User: The target is the HTH-type transcriptional repressor ComR from Cyanophyceae.

Target sequence: MSKTGRPREFSVDAALDKAVEVFYVKGYEAATLDDLTAAMGIQRPSLYSAFGNKETLFLRAIERYRESYVRSAQATLSEEANGKKAMERFLAQTAECHIKSNGLGCLIVNSSVDCQVLQASICDRIRQIHTQNEEMIYRRLERAVADGDLTRKTDIRGLAQFYNGVIQGMAVLARGQNSLDAVRSMAVFAMKAWPDS

Starting nanobody, numbered sequentially: EVQLVESGGGTVQPGGSLRLSCEVSGTIKGLAIYGWDRQAPGKQRELVATILSERFTNYADSVKGRFAISRDKDKNTVYLEMNNLKPEDTAVYYCDVMPLGGPAYGTPISWGQGTQVTVSS

All structures and effects here come from computer predictions, not measurements.

The first trial makes T50Y and L52K in CDR2. T50 grazes target K100, and L52 rests on target E21. What happens?

Advisor: The pair is predicted to impair binding severely, so the start remains the reference. The model finds no convincing placement for the nanobody, leaving no contacts to explain why.

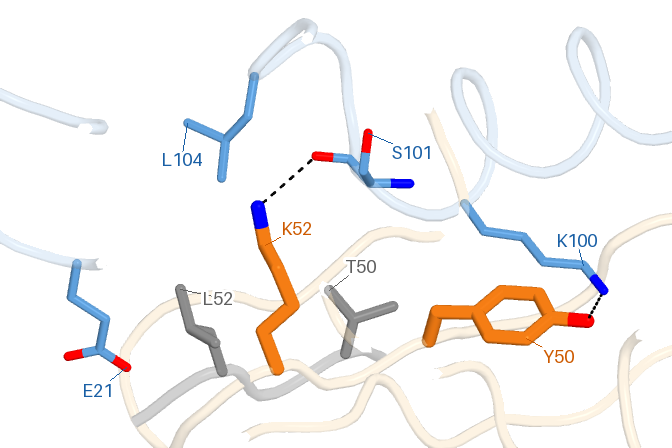
L52K and T50Y are shown with target E21, K100 and S101, with old side chains gray, new ones orange and target residues blue. Dashes in these pictures mark polar contacts in a single prediction; only those that persist from model to model count as bonds in the text.

User: What about L31F in CDR1 and A104L in CDR3? L31 touches target D17, V20 and E21; A104 touches target Y65, Y69 and C106.

Advisor: These are expected to reduce affinity. F31 moves to target Y24 and L104 to I167, while binder Y105 loses target M136 and N164. The larger side chains may displace the loops.

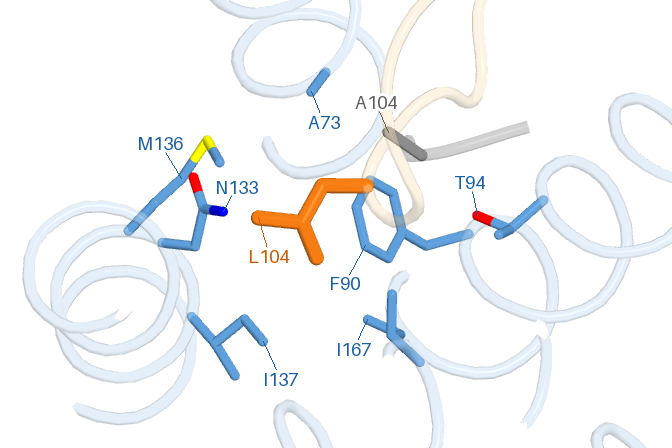
A104L is shown with target F90, M136 and I167.

User: And P99D, L100R and G101S in CDR3? P99 and the G101 backbone contact target S68, while L100 lies against target Y24 and Y65.

Advisor: Binding is far less likely, by the model. D99 hydrogen-bonds to target S68, R100 bonds to Y24, H98 and S101, and the new serine touches Y65 and S68. But the pose shifts and binder P103 loses target C97 and H98, so the polar gains may cost the loop its fit.

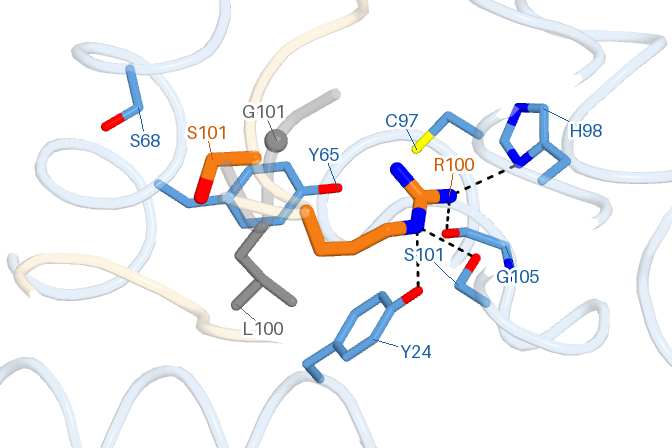
L100R and G101S are shown with target Y24, Y65, S68 and H98.

User: How do G30H in CDR1 and T107S in CDR3 fare? G30 brushes target D17 and R64; T107 sits against target S72.

Advisor: They are predicted to improve binding, and this design becomes the reference. H30 reaches target S68, and S107 hydrogen-bonds to target S72. Either added interaction could be responsible.

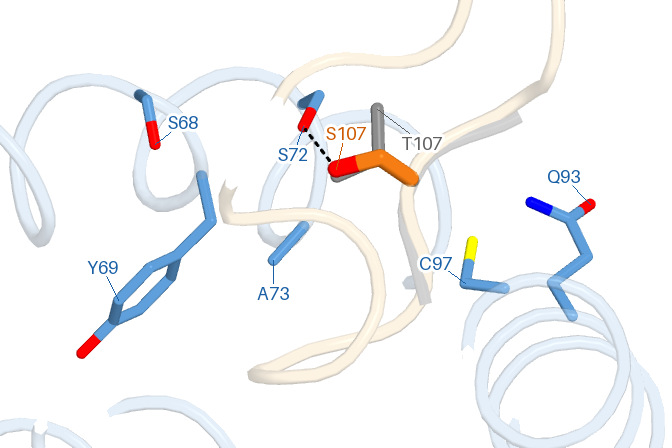
T107S is shown with target S68, Y69 and S72.

User: Next come F56Y, P103F and G106F. F56 touches target V25, P103 contacts target C97 and H98, and the G106 backbone bonds to target T76, Q93 and T94.

Advisor: Expected affinity drops sharply. Y56 keeps target V25, but F103 only skims Y65 and Y69, and F106 lies on S72 without the glycine's bonds. Binder Y105 loses target F90 and M136, suggesting that the added bulk unseats the CDR3 tip.

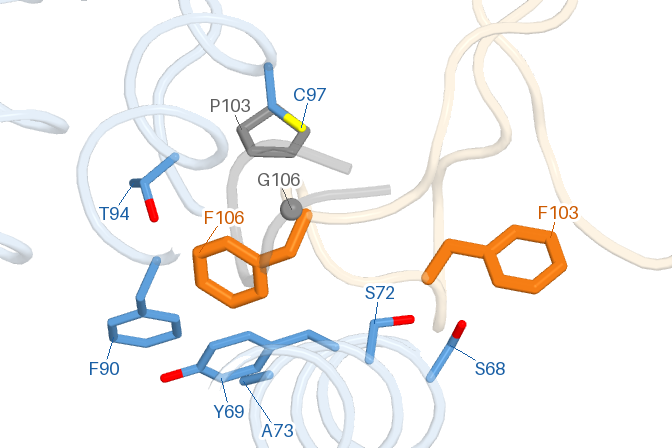
P103F and G106F are shown with target Y69, S72 and T94.

User: Suppose P103F comes with G101P and G102I instead? The G101 backbone bonds to target S68, G102 grazes target C97, and P103 contacts target C97 and H98.

Advisor: This combination is expected to enhance affinity and becomes the reference. In a shifted pose, P101 meets target Y24, I102 meets Y69 and L107, and their backbones bond to those of L107 and I108. F103 nestles among target I62, Y65, R66, Y69, I108 and I129, with a backbone bond to N133. Replacing flexible glycines may shape the loop so the ring can reach this largely hydrophobic pocket.

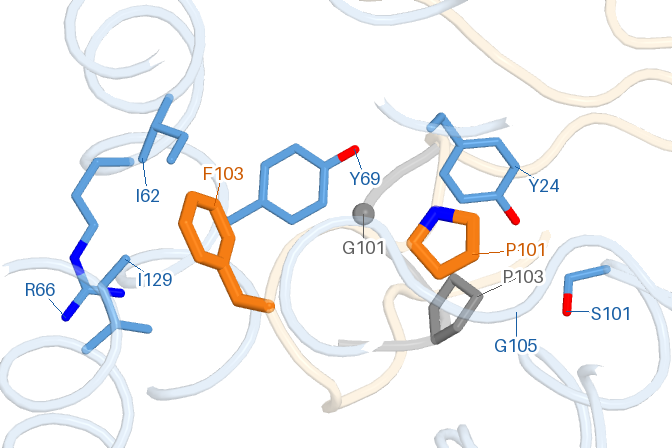
P103F and G101P are shown with target Y24, I62, Y69 and I129.

User: What of P99H, L100V and S107G? P99 now touches target Y69, L100 contacts target Y24 and Y69, and S107 only brushes the surface around target S72.

Advisor: Predicted binding is essentially unchanged, and the reference stays. H99 and V100 keep the same partners and G107 remains peripheral, which probably explains the tolerance.

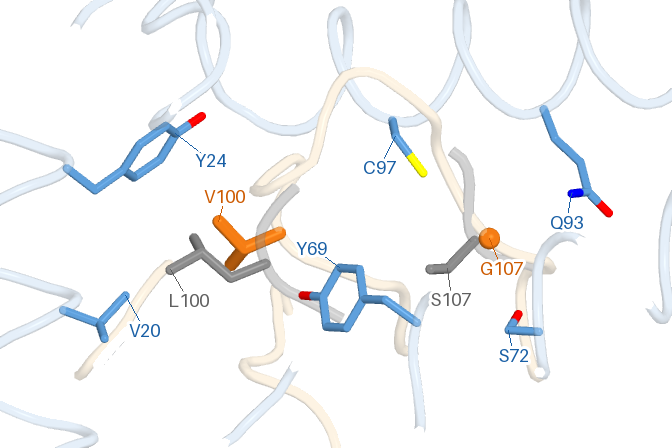
L100V and S107G are shown with target Y24, Y69 and S72.

User: And F56Y with D96F? F56 touches target V25, while D96, at the base of CDR3, forms a salt bridge with target K100.

Advisor: The model rates binding more likely, making this the new reference. Y56 adds target E21 to V25, and F96 lies against K100. An aromatic ring can cover a lysine's hydrocarbon stem, perhaps offsetting the lost salt bridge, though neither edit is tested alone.

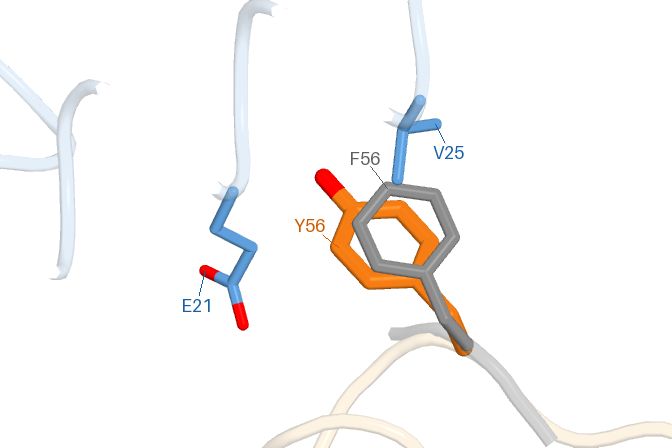
F56Y is shown with target E21 and V25.

User: Now consider A104G, Y105F and S107G. A104 contacts target H98 and I167, and S107 skims target S72. Y105 sits among target Y69, A73, F90, N133 and M136, hydrogen-bonding to R66 and the V70 backbone.

Advisor: Expected affinity stays about level, so the reference holds. G104 keeps the backbone bond to target H98, and G107 makes little contact. F105 loses the hydrogen bonds but fills the same pocket, suggesting that the ring matters more than the hydroxyl.

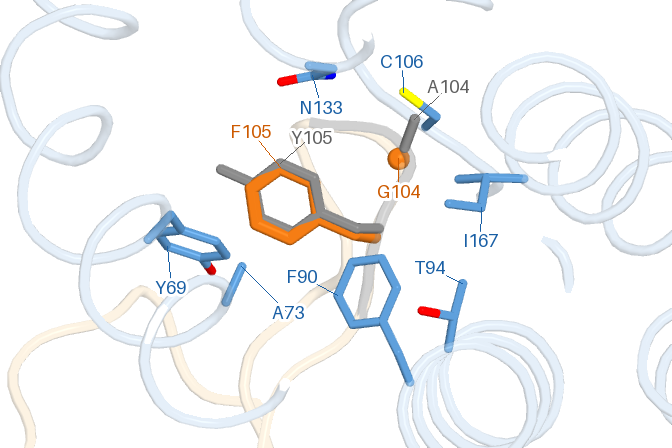
Y105F and A104G are shown with target Y69, A73, F90 and I167.

User: What do T50A and I109L do? T50 grazes target K100 and N102; I109, in CDR3, lies against target E96, C97 and K100.

Advisor: They are predicted to impair binding greatly. A50 still grazes target K100, L109 loses E96, and binder S53 and Y56 both lose target E21. These modest changes do not clearly explain so large a drop.

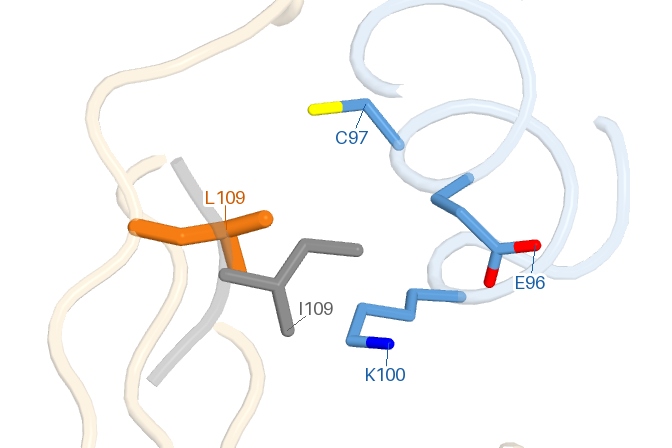
I109L is shown with target E96, C97 and K100.

User: How about I33V in CDR1 with I102G? I33 lightly touches target Y24, K100 and S101. I102 contacts target Y65, Y69 and L107, and bonds to the I108 backbone.

Advisor: A large reduction in affinity is expected. V33 has no stable contact, and G102 gives up both the close packing and the backbone bond. Losing that hydrophobic anchor is the likelier cause.

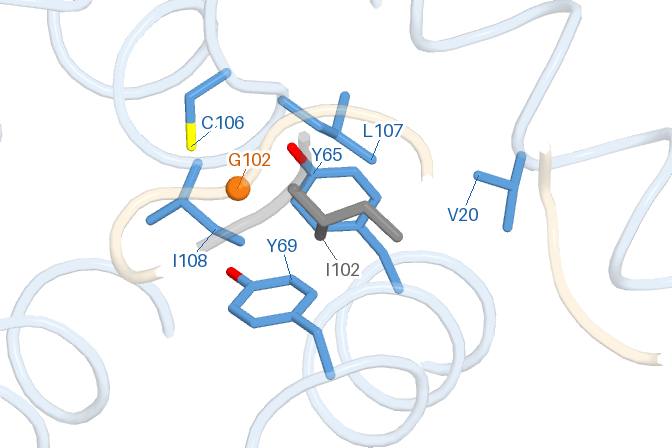
I102G is shown with target Y65, Y69, L107 and I108.

User: And I33T with P99L? I33 has those same light contacts, and P99 rests on target Y69.

Advisor: The model makes this design much less likely to bind. T33 bonds to the target K100 backbone, but L99 finds no lasting partner and the pose shifts. Since histidine is tolerated at 99 in another combination, losing proline alone is an unconvincing explanation.

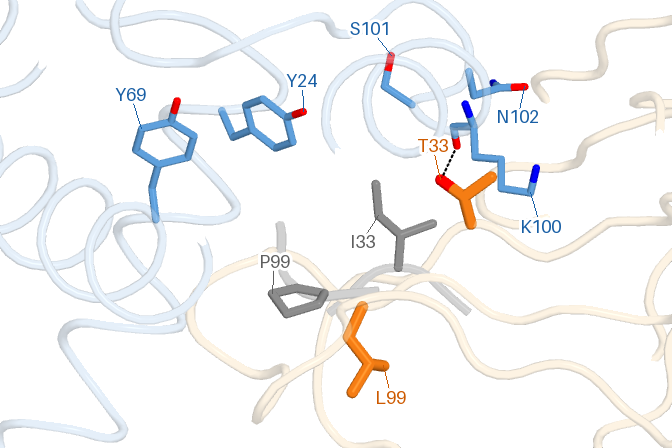
I33T and P99L are shown with target Y69 and K100.

User: What follows from L52M and Y105E? L52 now touches target Y24, and Y105 fills the pocket by target F90 and M136.

Advisor: Predicted binding is severely impaired. M52 keeps target Y24, but E105 has no consistent contact. A carboxylate is probably too costly to bury in that mostly nonpolar pocket.

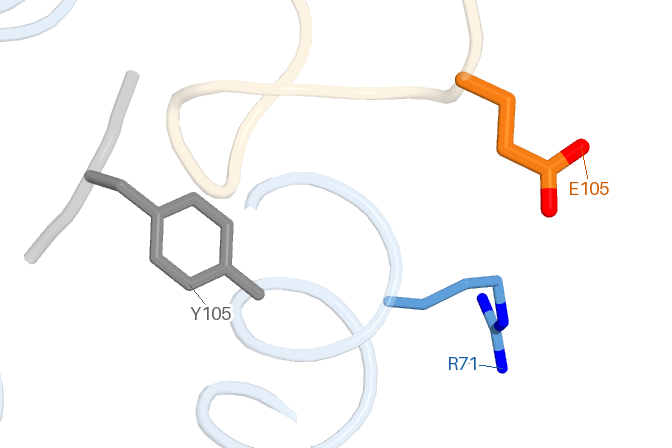
Y105E is shown with target R71.

User: What about Y105R, with Y59S in CDR2 and P108Y in CDR3? Y105 occupies that pocket, Y59 grazes target N102, and P108 touches target Q93.

Advisor: These are expected to reduce affinity greatly. The pose shifts, S59 and Y108 make no stable contacts, and R105 leaves the pocket for target A75 and a salt bridge with E79. The pocket seems to suit neither charge.

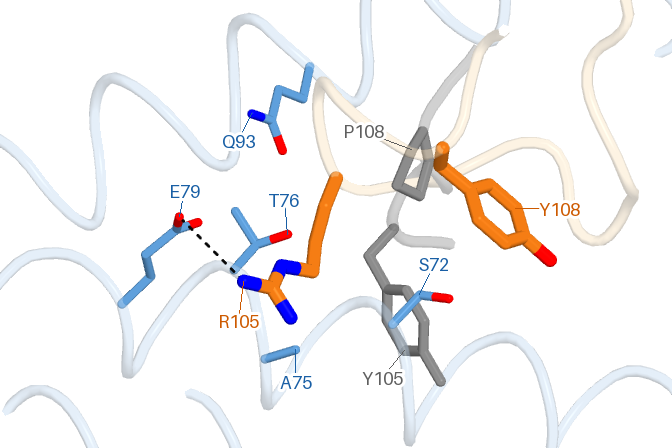
Y105R and P108Y are shown with target A75, E79 and Q93.

User: Suppose P101G and I102G restore both glycines? P101 touches target Y24, I102 touches target Y65, Y69 and L107, and their backbones bond to target L107 and I108.

Advisor: Binding becomes far less likely in the model. The pose shifts, G101 returns to target S68, and G102 only brushes Y69 and C97. With both backbone pairings gone, F103 apparently cannot sustain the fit without its neighbours.

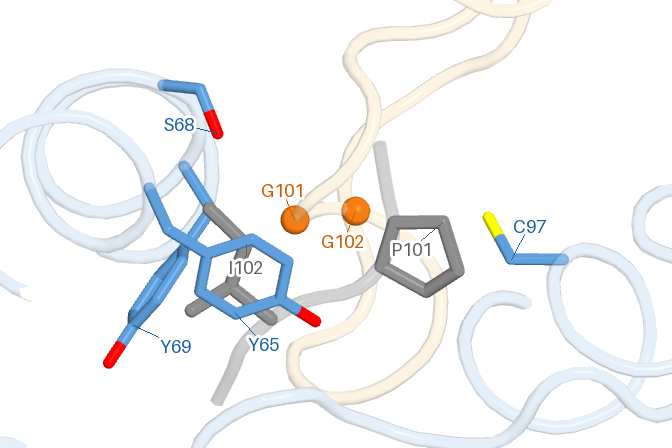
I102G and P101G are shown with target Y65, S68 and Y69.

User: And F103P, Y105F and S107T? F103 fills the pocket by target I62 and I129, Y105 fills the one by target F90, and S107 skims target S72.

Advisor: The prediction is a steep loss of affinity. F105 stays in place and T107 remains peripheral, but P103 makes only a backbone bond to target H98. As Y105F is tolerated elsewhere, the vacated pocket is the main suspect.

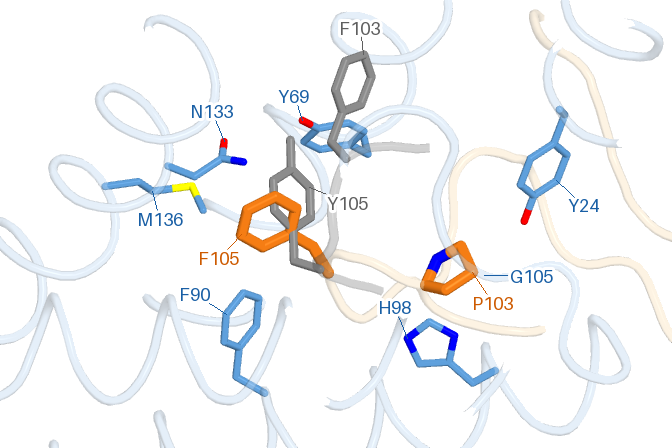
Y105F and F103P are shown with target Y69, F90 and H98.

User: How do L31V and G106D fare? L31 touches target V20 and E21, and the G106 backbone bonds to target Q93 and T94.

Advisor: They are predicted to impair binding heavily. V31 trades target V20 for D17, D106 bonds to S72 instead, and binder F103 loses target I62 and N133. Together with the G106F trial, this hints that the turn has little room for a side chain.

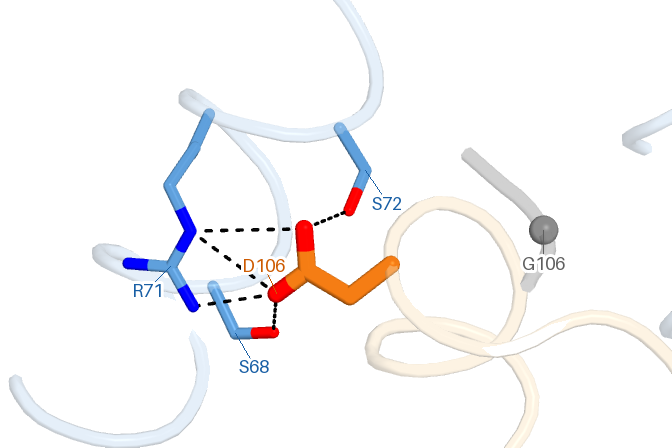
G106D is shown with target S68, R71 and S72.

User: What about H30F, F103P and S107T? H30 touches target Y65 and Y69 and hydrogen-bonds to S68. F103 fills its pocket, and S107 skims target S72.

Advisor: Expected affinity falls substantially. F30 touches target R64, Y65 and S68 without the hydrogen bond, T107 meets C97, and P103 keeps only Y69 and I108. Proline again seems too small for the pocket, although the other edits may contribute.

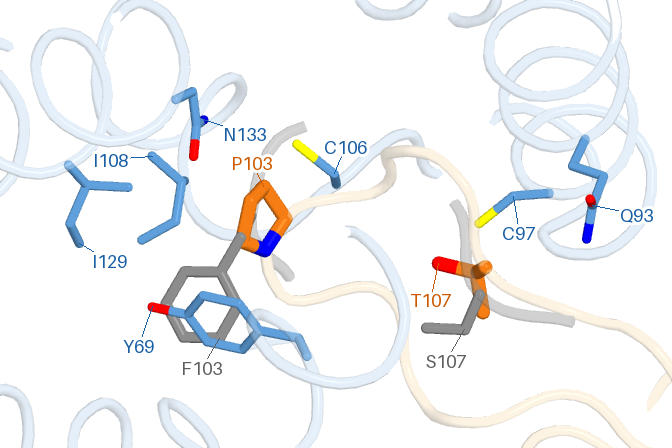
F103P and S107T are shown with target Y69, C97, I108 and I129.

User: Which design comes out best, and what does this target want?

Advisor: The best carries G30H, F56Y, D96F, G101P, G102I, P103F and T107S. It has a confidently modelled interface and is predicted to bind far better than the start.

Final sequence: EVQLVESGGGTVQPGGSLRLSCEVSGTIKHLAIYGWDRQAPGKQRELVATILSERYTNYADSVKGRFAISRDKDKNTVYLEMNNLKPEDTAVYYCFVMPLPIFAYGSPISWGQGTQVTVSS

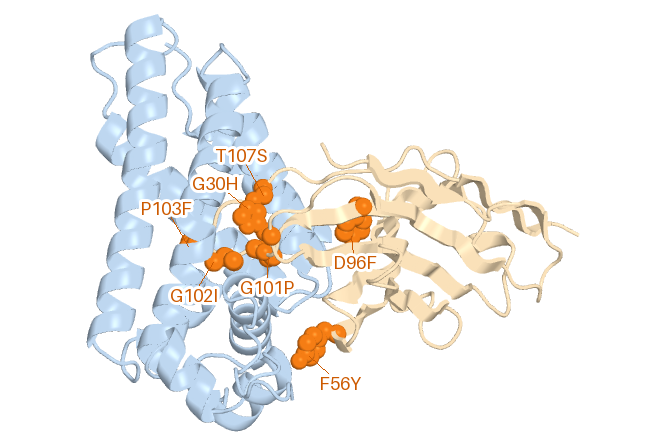
The final complex is shown with the target pale blue, the binder pale orange and side chains differing from the start as orange spheres.

The predictions favor an interface carried by CDR3. Binder P101 and I102 pair with the target backbone at L107 and I108, with isoleucine adding hydrophobic packing. Two aromatic rings fill pockets: F103 by target I62 and I129, and tyrosine or phenylalanine at 105 by target F90 and M136. Glycine at 106 lets the backbone bond to target Q93 and T94.

Around this core, the favored design places H30 by target S68, Y56 by target E21 and V25, and F96 and I109 against target K100. Because edits come in groups, individual contributions remain inferences. The predictions argue against charge at binder 105, glycine at 102, proline at 103 once the loop is reshaped, a bulky or acidic residue at 106, and trading hydrophobic fit for extra polar contacts.